Student: The target is the nitrogen fixation protein NifX from Paenibacillus: MKIAFTSDDGLTVNAHFGQSLQFAIYKMTRSGAVELLEIRRIPTDSGQDEHGKIAARIAAVEDCALVFLMQIGASAAARVTRKKIMPVKVPGGSSIEGQLRRLQEMLRGTPPLWLAKIFNEEEALEEGEKQNGRAGR

The starting nanobody, numbered sequentially, is: EVQLVESGGGLVQPGGSLTLSCAASGFTFSDYHMAWYRQAPGKKRELVAAINPRGTAFYMDSVKGRFTISRDNAKNSVYLQMNSLRAEDTAVYYCARIPVGSPGKISWGQGTLVTVSS

The predicted pose of the binder on its target:
Amino acid sequence: MKIAFTSDDGLTVNAHFGQSLQFAIYKMTRSGAVELLEIRRIPTDSGQDEHGKIAARIAAVEDCALVFLMQIGASAAARVTRKKIMPVKVPGGSSIEGQLRRLQEMLRGTPPLWLAKIFNEEEALEEGEKQNGRAGR
Amino acid sequence: EVQLVESGGGLVQPGGSLTLSCAASGFTFSDYHMAWYRQAPGKKRELVAAINPRGTAFYMDSVKGRFTISRDNAKNSVYLQMNSLRAEDTAVYYCARIPVGSPGKISWGQGTLVTVSS
Repeated sequence: MKIAFTSDDGLTVNAHFGQSLQFAIYKMTRSGAVELLEIRRIPTDSGQDEHGKIAARIAAVEDCALVFLMQIGASAAARVTRKKIMPVKVPGGSSIEGQLRRLQEMLRGTPPLWLAKIFNEEEALEEGEKQNGRAGR
Repeated sequence: EVQLVESGGGLVQPGGSLTLSCAASGFTFSDYHMAWYRQAPGKKRELVAAINPRGTAFYMDSVKGRFTISRDNAKNSVYLQMNSLRAEDTAVYYCARIPVGSPGKISWGQGTLVTVSS
């Protein structure tokens, strides 16, 4: 799964979703292997209204299963959730490493239903694609 | 052209130390997050440590307290000091440039082999 961190320094979760300058994008496998994939910078907000600012940030994380953030407005949270992205609110200054370690620990044990569901849905999509490919002539 | 050239790999005994270096060229080095990854035989390539443009470091739990990532923006270089080496640290180590802006690919070095064996 891809995980976005609302992080202007690349190390801590330190921004409101609608005000972030960038996201740090990580990948985590079911086995707990971690990659730092990229830093996604948000284009300058000049001339954009609040809706346009939030749309840019949603687009920047649309391929992620989780987005870690300090704060998110109710409208933005609804839009993110409709795209099947889970906003995870953490205290400002929370370390990205600490959040990744917590997720890894959950995967080593019996993961919470919400985390298991993310991986189960990803596997179901992959299995459906394989069955459709096999059933096709 | 982006080039990343690793050096400093070799054979070392358990508990020993090595310093890896990565010389970077072909881009504005001071603008990028840099990282060290490793790949053990038969395993997926994994993140070891990362460093932001200002020199603040991030470590995966498996190496925290034993490894130190650093950078020298004047020399376009990133380093990995590896202390208290263990057999499970045996891998090919890769220097990486993390892409910024639009979706892109990680830029990889050729890798340097670290073998920890008695």

Tutor: Every structure and outcome here is computed, with nothing measured in a lab.

Student: What does the nanobody swap F58L do? Phe58, in CDR2, rests against the target's Leu11, Tyr26, Ile96 and Glu97.

Tutor: Predicted binding is far stronger, and this candidate becomes the baseline. Leu58 keeps all those contacts except Tyr26, so a smaller, flexible hydrophobic side chain may fit this patch better than a rigid ring.

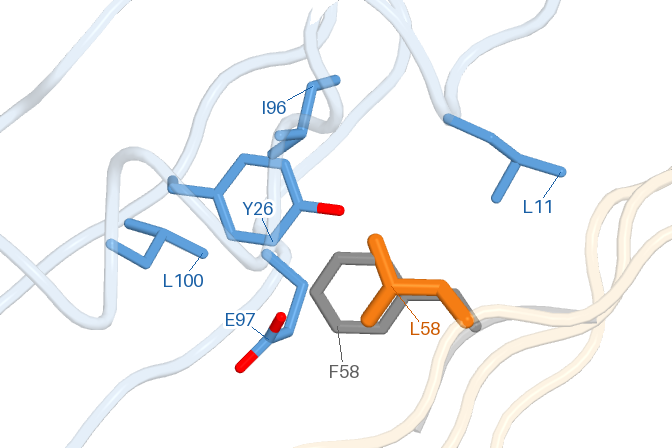
F58L, with the old side chain gray, the new one orange, and target residues including Leu11, Tyr26, Ile96 and Glu97 blue. Only one of the repeated predictions is pictured each time, with dashes for its possible hydrogen bonds; the text goes by what most predictions agree on, which may be fewer bonds.

Student: And P99K with K105L, in CDR3? Pro99 lies against target Leu37 and Glu38 and shares a backbone hydrogen bond with Ile39. Lys105 has no lasting contact.

Tutor: The pair is predicted to diminish binding greatly. No reliable complex emerges, so neither swap can be singled out.

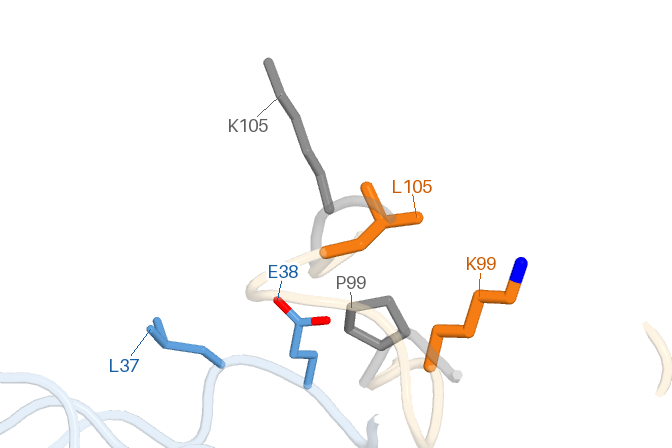
P99K and K105L, overlaid on the baseline pose with target Leu37 and Glu38.

Student: What about I98L? Ile98 touches target Leu36 and Glu38.

Tutor: Predicted binding is much weaker, and the nanobody's placement becomes uncertain. Leucine is the same size but branches farther from the backbone, so shape probably matters here.

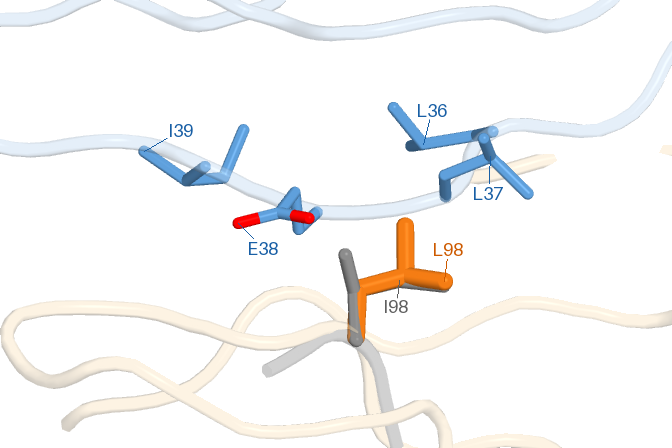
I98L, overlaid on the baseline pose beside target Leu36 through Ile39.

Student: How about P99A, replacing the ring that meets target Leu37 and Glu38?

Tutor: It is predicted to diminish binding sharply. Ala99 keeps the Glu38 contact and the Ile39 backbone bond but loses Leu37. The nanobody shifts, and its His33 loses a hydrogen bond to the target's Asp9 backbone. Proline may both fill space and brace the loop.

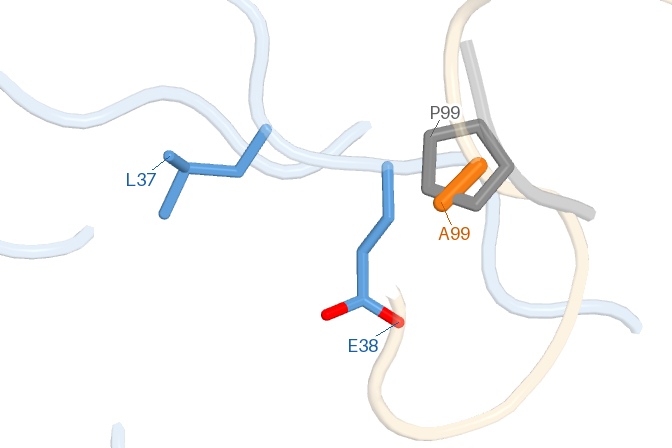
P99A beside target Leu37 and Glu38.

Student: Suppose H33Y, S102Y and P103G come together. His33, in CDR1, has that Asp9 bond and touches target Ile39, while the other two lack stable contacts.

Tutor: Predicted binding is stronger, making this the baseline. Tyr33 nestles against target Asp9, Gly10 and Ile39, hydrogen bonding to the first two backbones and to Gln22. Tyr102 reaches target Arg40 and Ala60, and Gly103's backbone bonds to Glu38, though the nanobody's Asn52 leaves target Leu11. The tyrosines plausibly cover more surface while glycine lets the loop bend, but the credit belongs to the set.

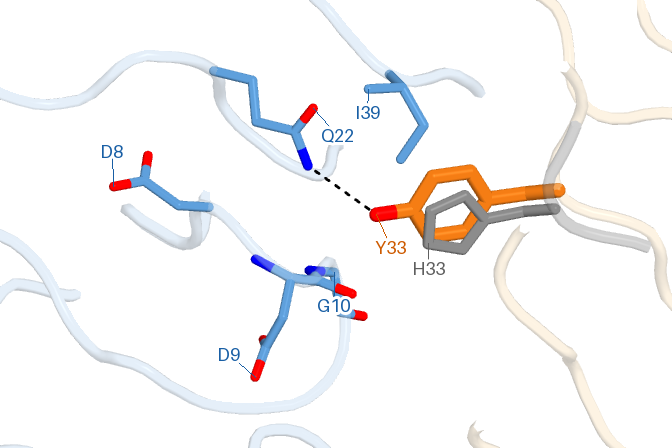
H33Y with target Asp9, Gly10, Gln22 and Ile39.

Student: What of T56G with I106T? Thr56 sits against target Leu11, and Ile106 against target Leu37.

Tutor: They are predicted to boost binding, and both join the baseline. Each new residue only grazes its partner, and Tyr33 and Leu58 lose their packing against target Asp9 and Leu11, respectively. However, target Glu97 gains a bond to the nanobody's Tyr59 backbone, packs against its Lys64, and is no longer near its negatively charged Asp61. Better seating around Glu97 may outweigh the losses.

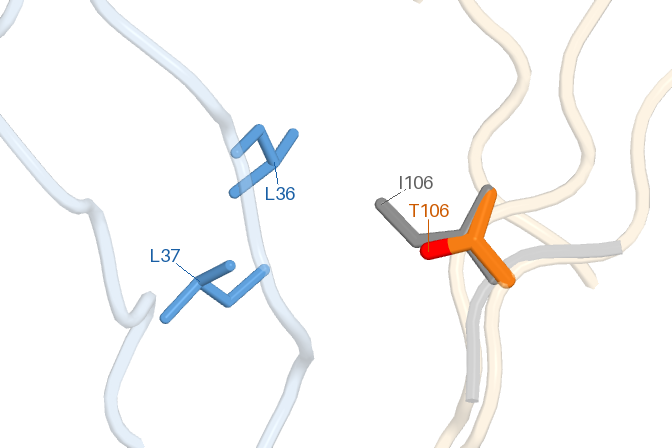
I106T beside target Leu36 and Leu37.

Student: Consider N52K, L58H and P99I. Asn52 bonds to the target's Asp9 backbone, Leu58 touches its Ile96 and Glu97, and Pro99 lies along its Leu37 to Ile39 strand.

Tutor: Predicted binding is far weaker, with no dependable pose to inspect. Losing proline is a suspect, given P99A, but the other swaps may contribute.

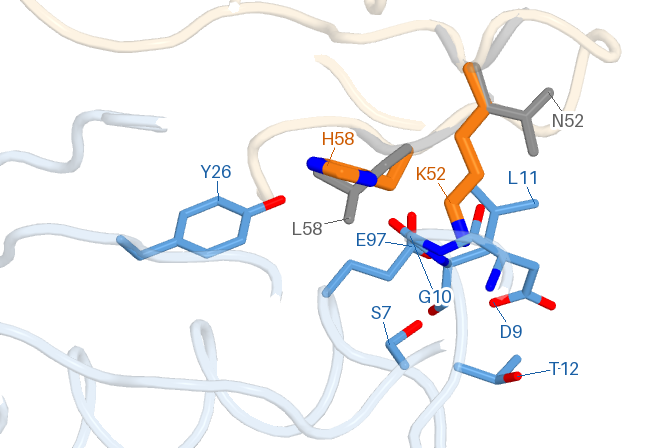
L58H and N52K, overlaid on the baseline pose near target Asp9, Leu11, Tyr26 and Glu97.

Student: And Y102R alone? Tyr102 leans on target Arg40 and Ala60, and now hydrogen bonds to Asp63.

Tutor: Predicted binding is about the same, so tyrosine stays. Arg102 forms salt bridges with target Glu62 and Asp63 and bonds to the Ala59 backbone, but it also lies against positively charged Arg40. Attraction and repulsion may roughly cancel.

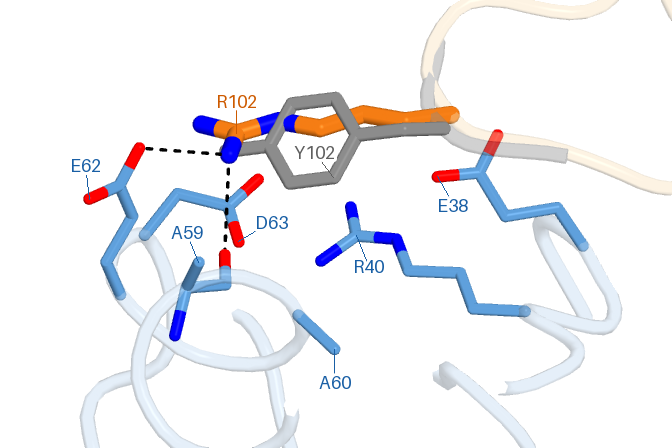
Y102R among target Arg40, Ala59, Glu62 and Asp63.

Student: What happens with Y33E, N52A and Y59K? Tyr33 bonds to target Asp9, Gly10 and Gln22, Asn52 to target Asp9, and Tyr59's backbone to target Glu97.

Tutor: This candidate is predicted to diminish binding severely, and its position is unresolved. Removing both partners of the Asp9 loop while bringing a negative charge near it could be responsible.

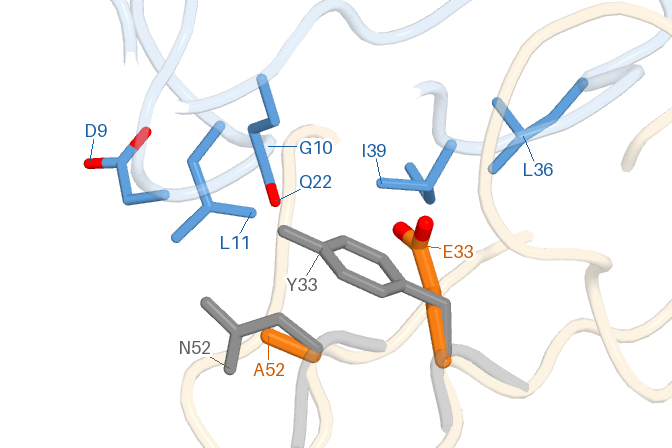
Y33E and N52A, overlaid on the baseline pose with target Asp9, Gly10 and Gln22.

Student: Ala50, in CDR2, only brushes target Leu36. How does A50R fare?

Tutor: Predicted binding is much weaker, with no trustworthy arrangement of the two chains. There is probably too little room for a long, charged side chain beside that hydrophobic residue.

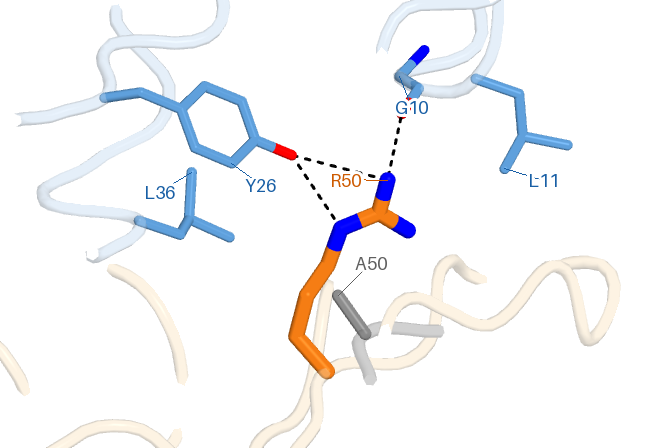
A50R with target Gly10, Leu11, Tyr26 and Leu36.

Student: And V100Y, where valine touches target Arg41?

Tutor: Predicted binding is essentially unchanged, and the baseline keeps valine. Tyr100 contacts target Ile39 and Arg41 and hydrogen bonds to the latter. The contacts don't explain why this brings no gain.

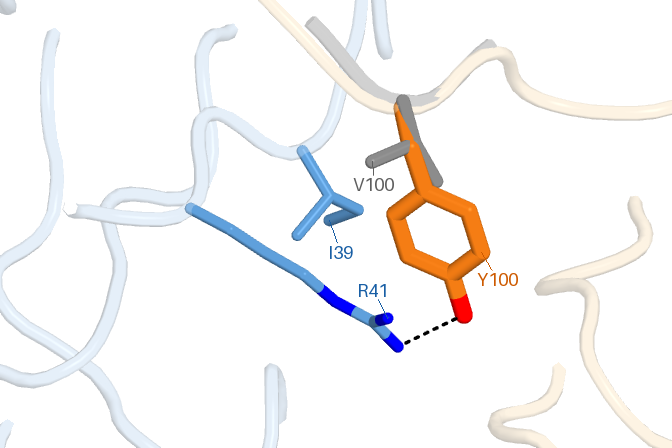
V100Y beside target Ile39 and Arg41.

Student: What about N52R, L58H and Y102R? The old residues meet the target at Asp9, at Ile96 and Glu97, and at Arg40, Ala60 and Asp63, respectively.

Tutor: Together they are predicted to diminish binding greatly. Arg52 keeps the Asp9 bond and adds target Leu11, His58 keeps leucine's partners, and Arg102 forms a salt bridge with target Glu62. But the nanobody's Tyr33 loses its bonds to Asp9 and Gly10, and its Tyr59 loses the one to Glu97. Since Y102R alone is neutral, suspicion falls on the CDR2 swaps.

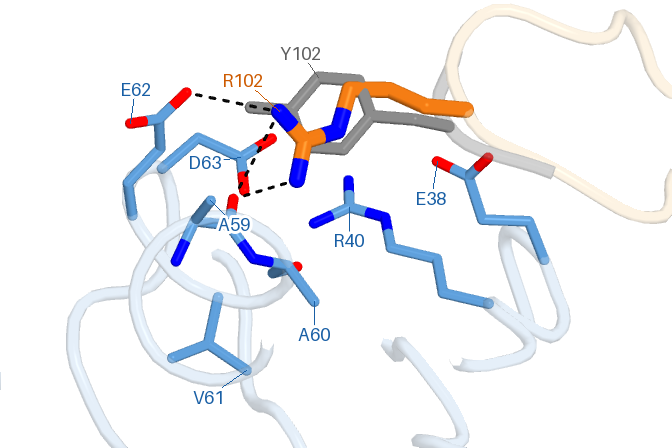
Y102R with target Glu38, Arg40, Ala59, Ala60 and Glu62.

Student: Take D31Y, I98V and Y102K. Asp31, in CDR1, skims target Arg41, Ile98 touches target Leu36 and Glu38, and Tyr102 meets target Arg40, Ala60 and Asp63.

Tutor: Predicted binding holds roughly level, so the baseline stands. Tyr31 packs and hydrogen bonds with Arg41, Val98 preserves isoleucine's contacts, and Lys102 forms a salt bridge with target Glu62. Valine branches next to the backbone like isoleucine, which may be why it seems tolerated where leucine is not, although its companions could mask a cost.

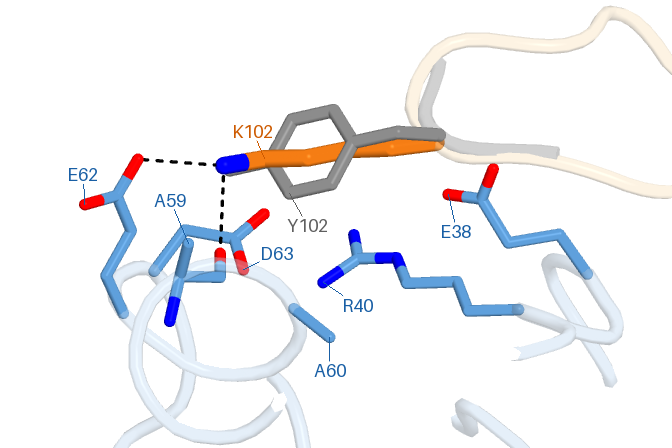
Y102K among target Glu38, Arg40, Ala59 and Glu62.

Student: How do P99W and G101I fare? Both old residues make backbone hydrogen bonds with target Ile39.

Tutor: Predicted binding is far weaker. Both bonds vanish, leaving Trp99 scarcely touching Ile39 and Ile101 just reaching target Arg41. The nanobody's Tyr102 and Gly104 also lose their bonds to target Asp63 and Glu38. The added bulk likely pries the loop off the strand.

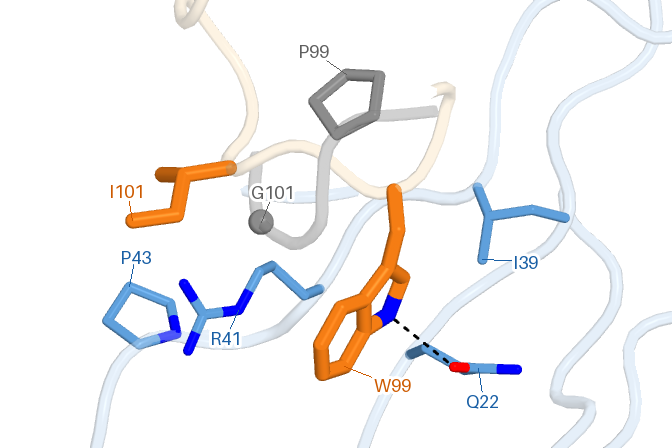
P99W and G101I near target Ile39 and Arg41, with the baseline overlaid on the candidate's pose.

Student: And P99V with G101S, at those same two partners of Ile39?

Tutor: These are also predicted to diminish binding steeply. Val99 retains the Ile39 bond and target Glu38 but loses Leu37, while Ser101 loses its backbone bond. The same Tyr102 and Gly104 bonds disappear. The loop may need both proline's rigidity and glycine's freedom to turn.

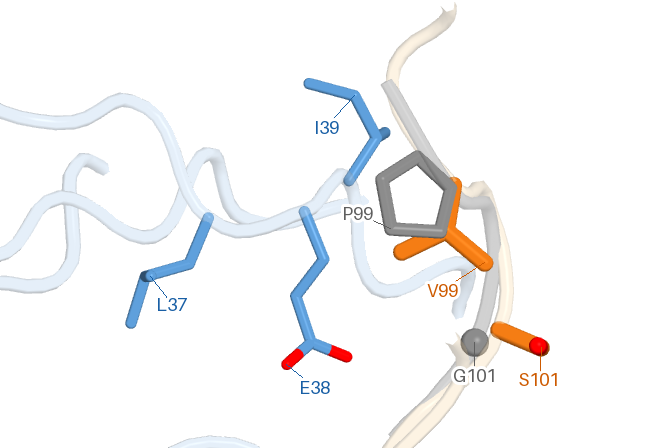
P99V and G101S beside target Leu37, Glu38 and Ile39.

Student: What about Y33D, I98L and G101Y? Tyr33 holds the target's Asp9 loop, Ile98 meets its Leu36 and Glu38, and Gly101 pairs with its Ile39.

Tutor: Predicted binding is much weaker, and no convincing complex forms. I98L is damaging alone and might suffice, so the other swaps' effects remain unclear.

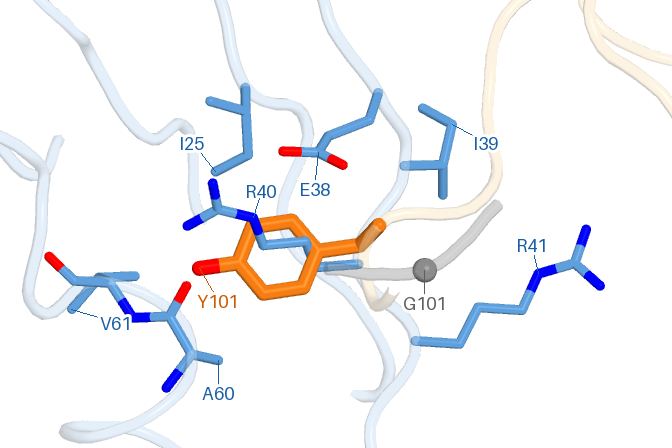
G101Y, overlaid on the baseline pose near target Glu38, Ile39, Arg40 and Ala60.

Student: Which candidate is best overall?

Tutor: The one carrying H33Y, T56G, F58L, S102Y, P103G and I106T. Its interface is confidently modelled, and its predicted binding is far stronger than the starting nanobody's.

Its sequence is: EVQLVESGGGLVQPGGSLTLSCAASGFTFSDYYMAWYRQAPGKKRELVAAINPRGGALYMDSVKGRFTISRDNAKNSVYLQMNSLRAEDTAVYYCARIPVGYGGKTSWGQGTLVTVSS

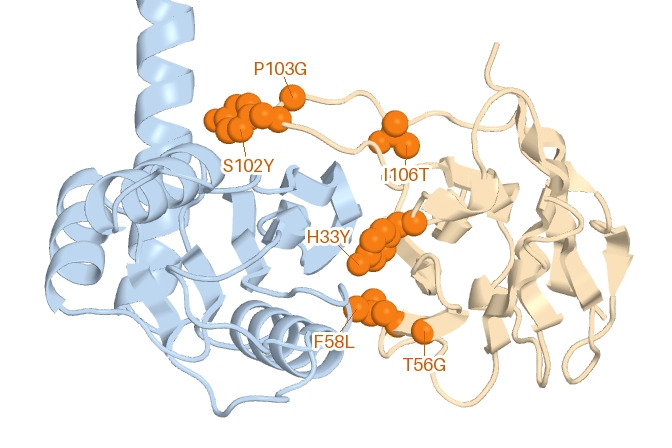
The final complex, with the target pale blue, the nanobody pale orange, and side chains that differ from the start as orange spheres.

Student: So what does NifX want from a binder?

Tutor: The predictions favor a CDR3 that follows the target strand from Leu36 to Arg41, with a beta-branched residue at 98, and Pro99 and Gly101 bonding to the Ile39 backbone. They favor leucine over phenylalanine at 58, against the target's Ile96 and Glu97 helix. The best candidate also holds the target's Asp9 loop through hydrogen bonds from Tyr33 and Asn52. Its framework adds contacts that no swap tests, with Tyr37, Leu47 and Met60 along target Val34 to Leu36, and Lys64 pairing with target Glu97.

Nanobody position 100 accepts tyrosine and 102 a positive charge, though their extra contacts bring no predicted gain. The predictions argue against replacing Pro99, or placing leucine at 98 or arginine at 50. Less certainly, because those swaps come in groups, they disfavor acids at 33, long positive side chains at 52, histidine at 58 and anything larger than glycine at 101.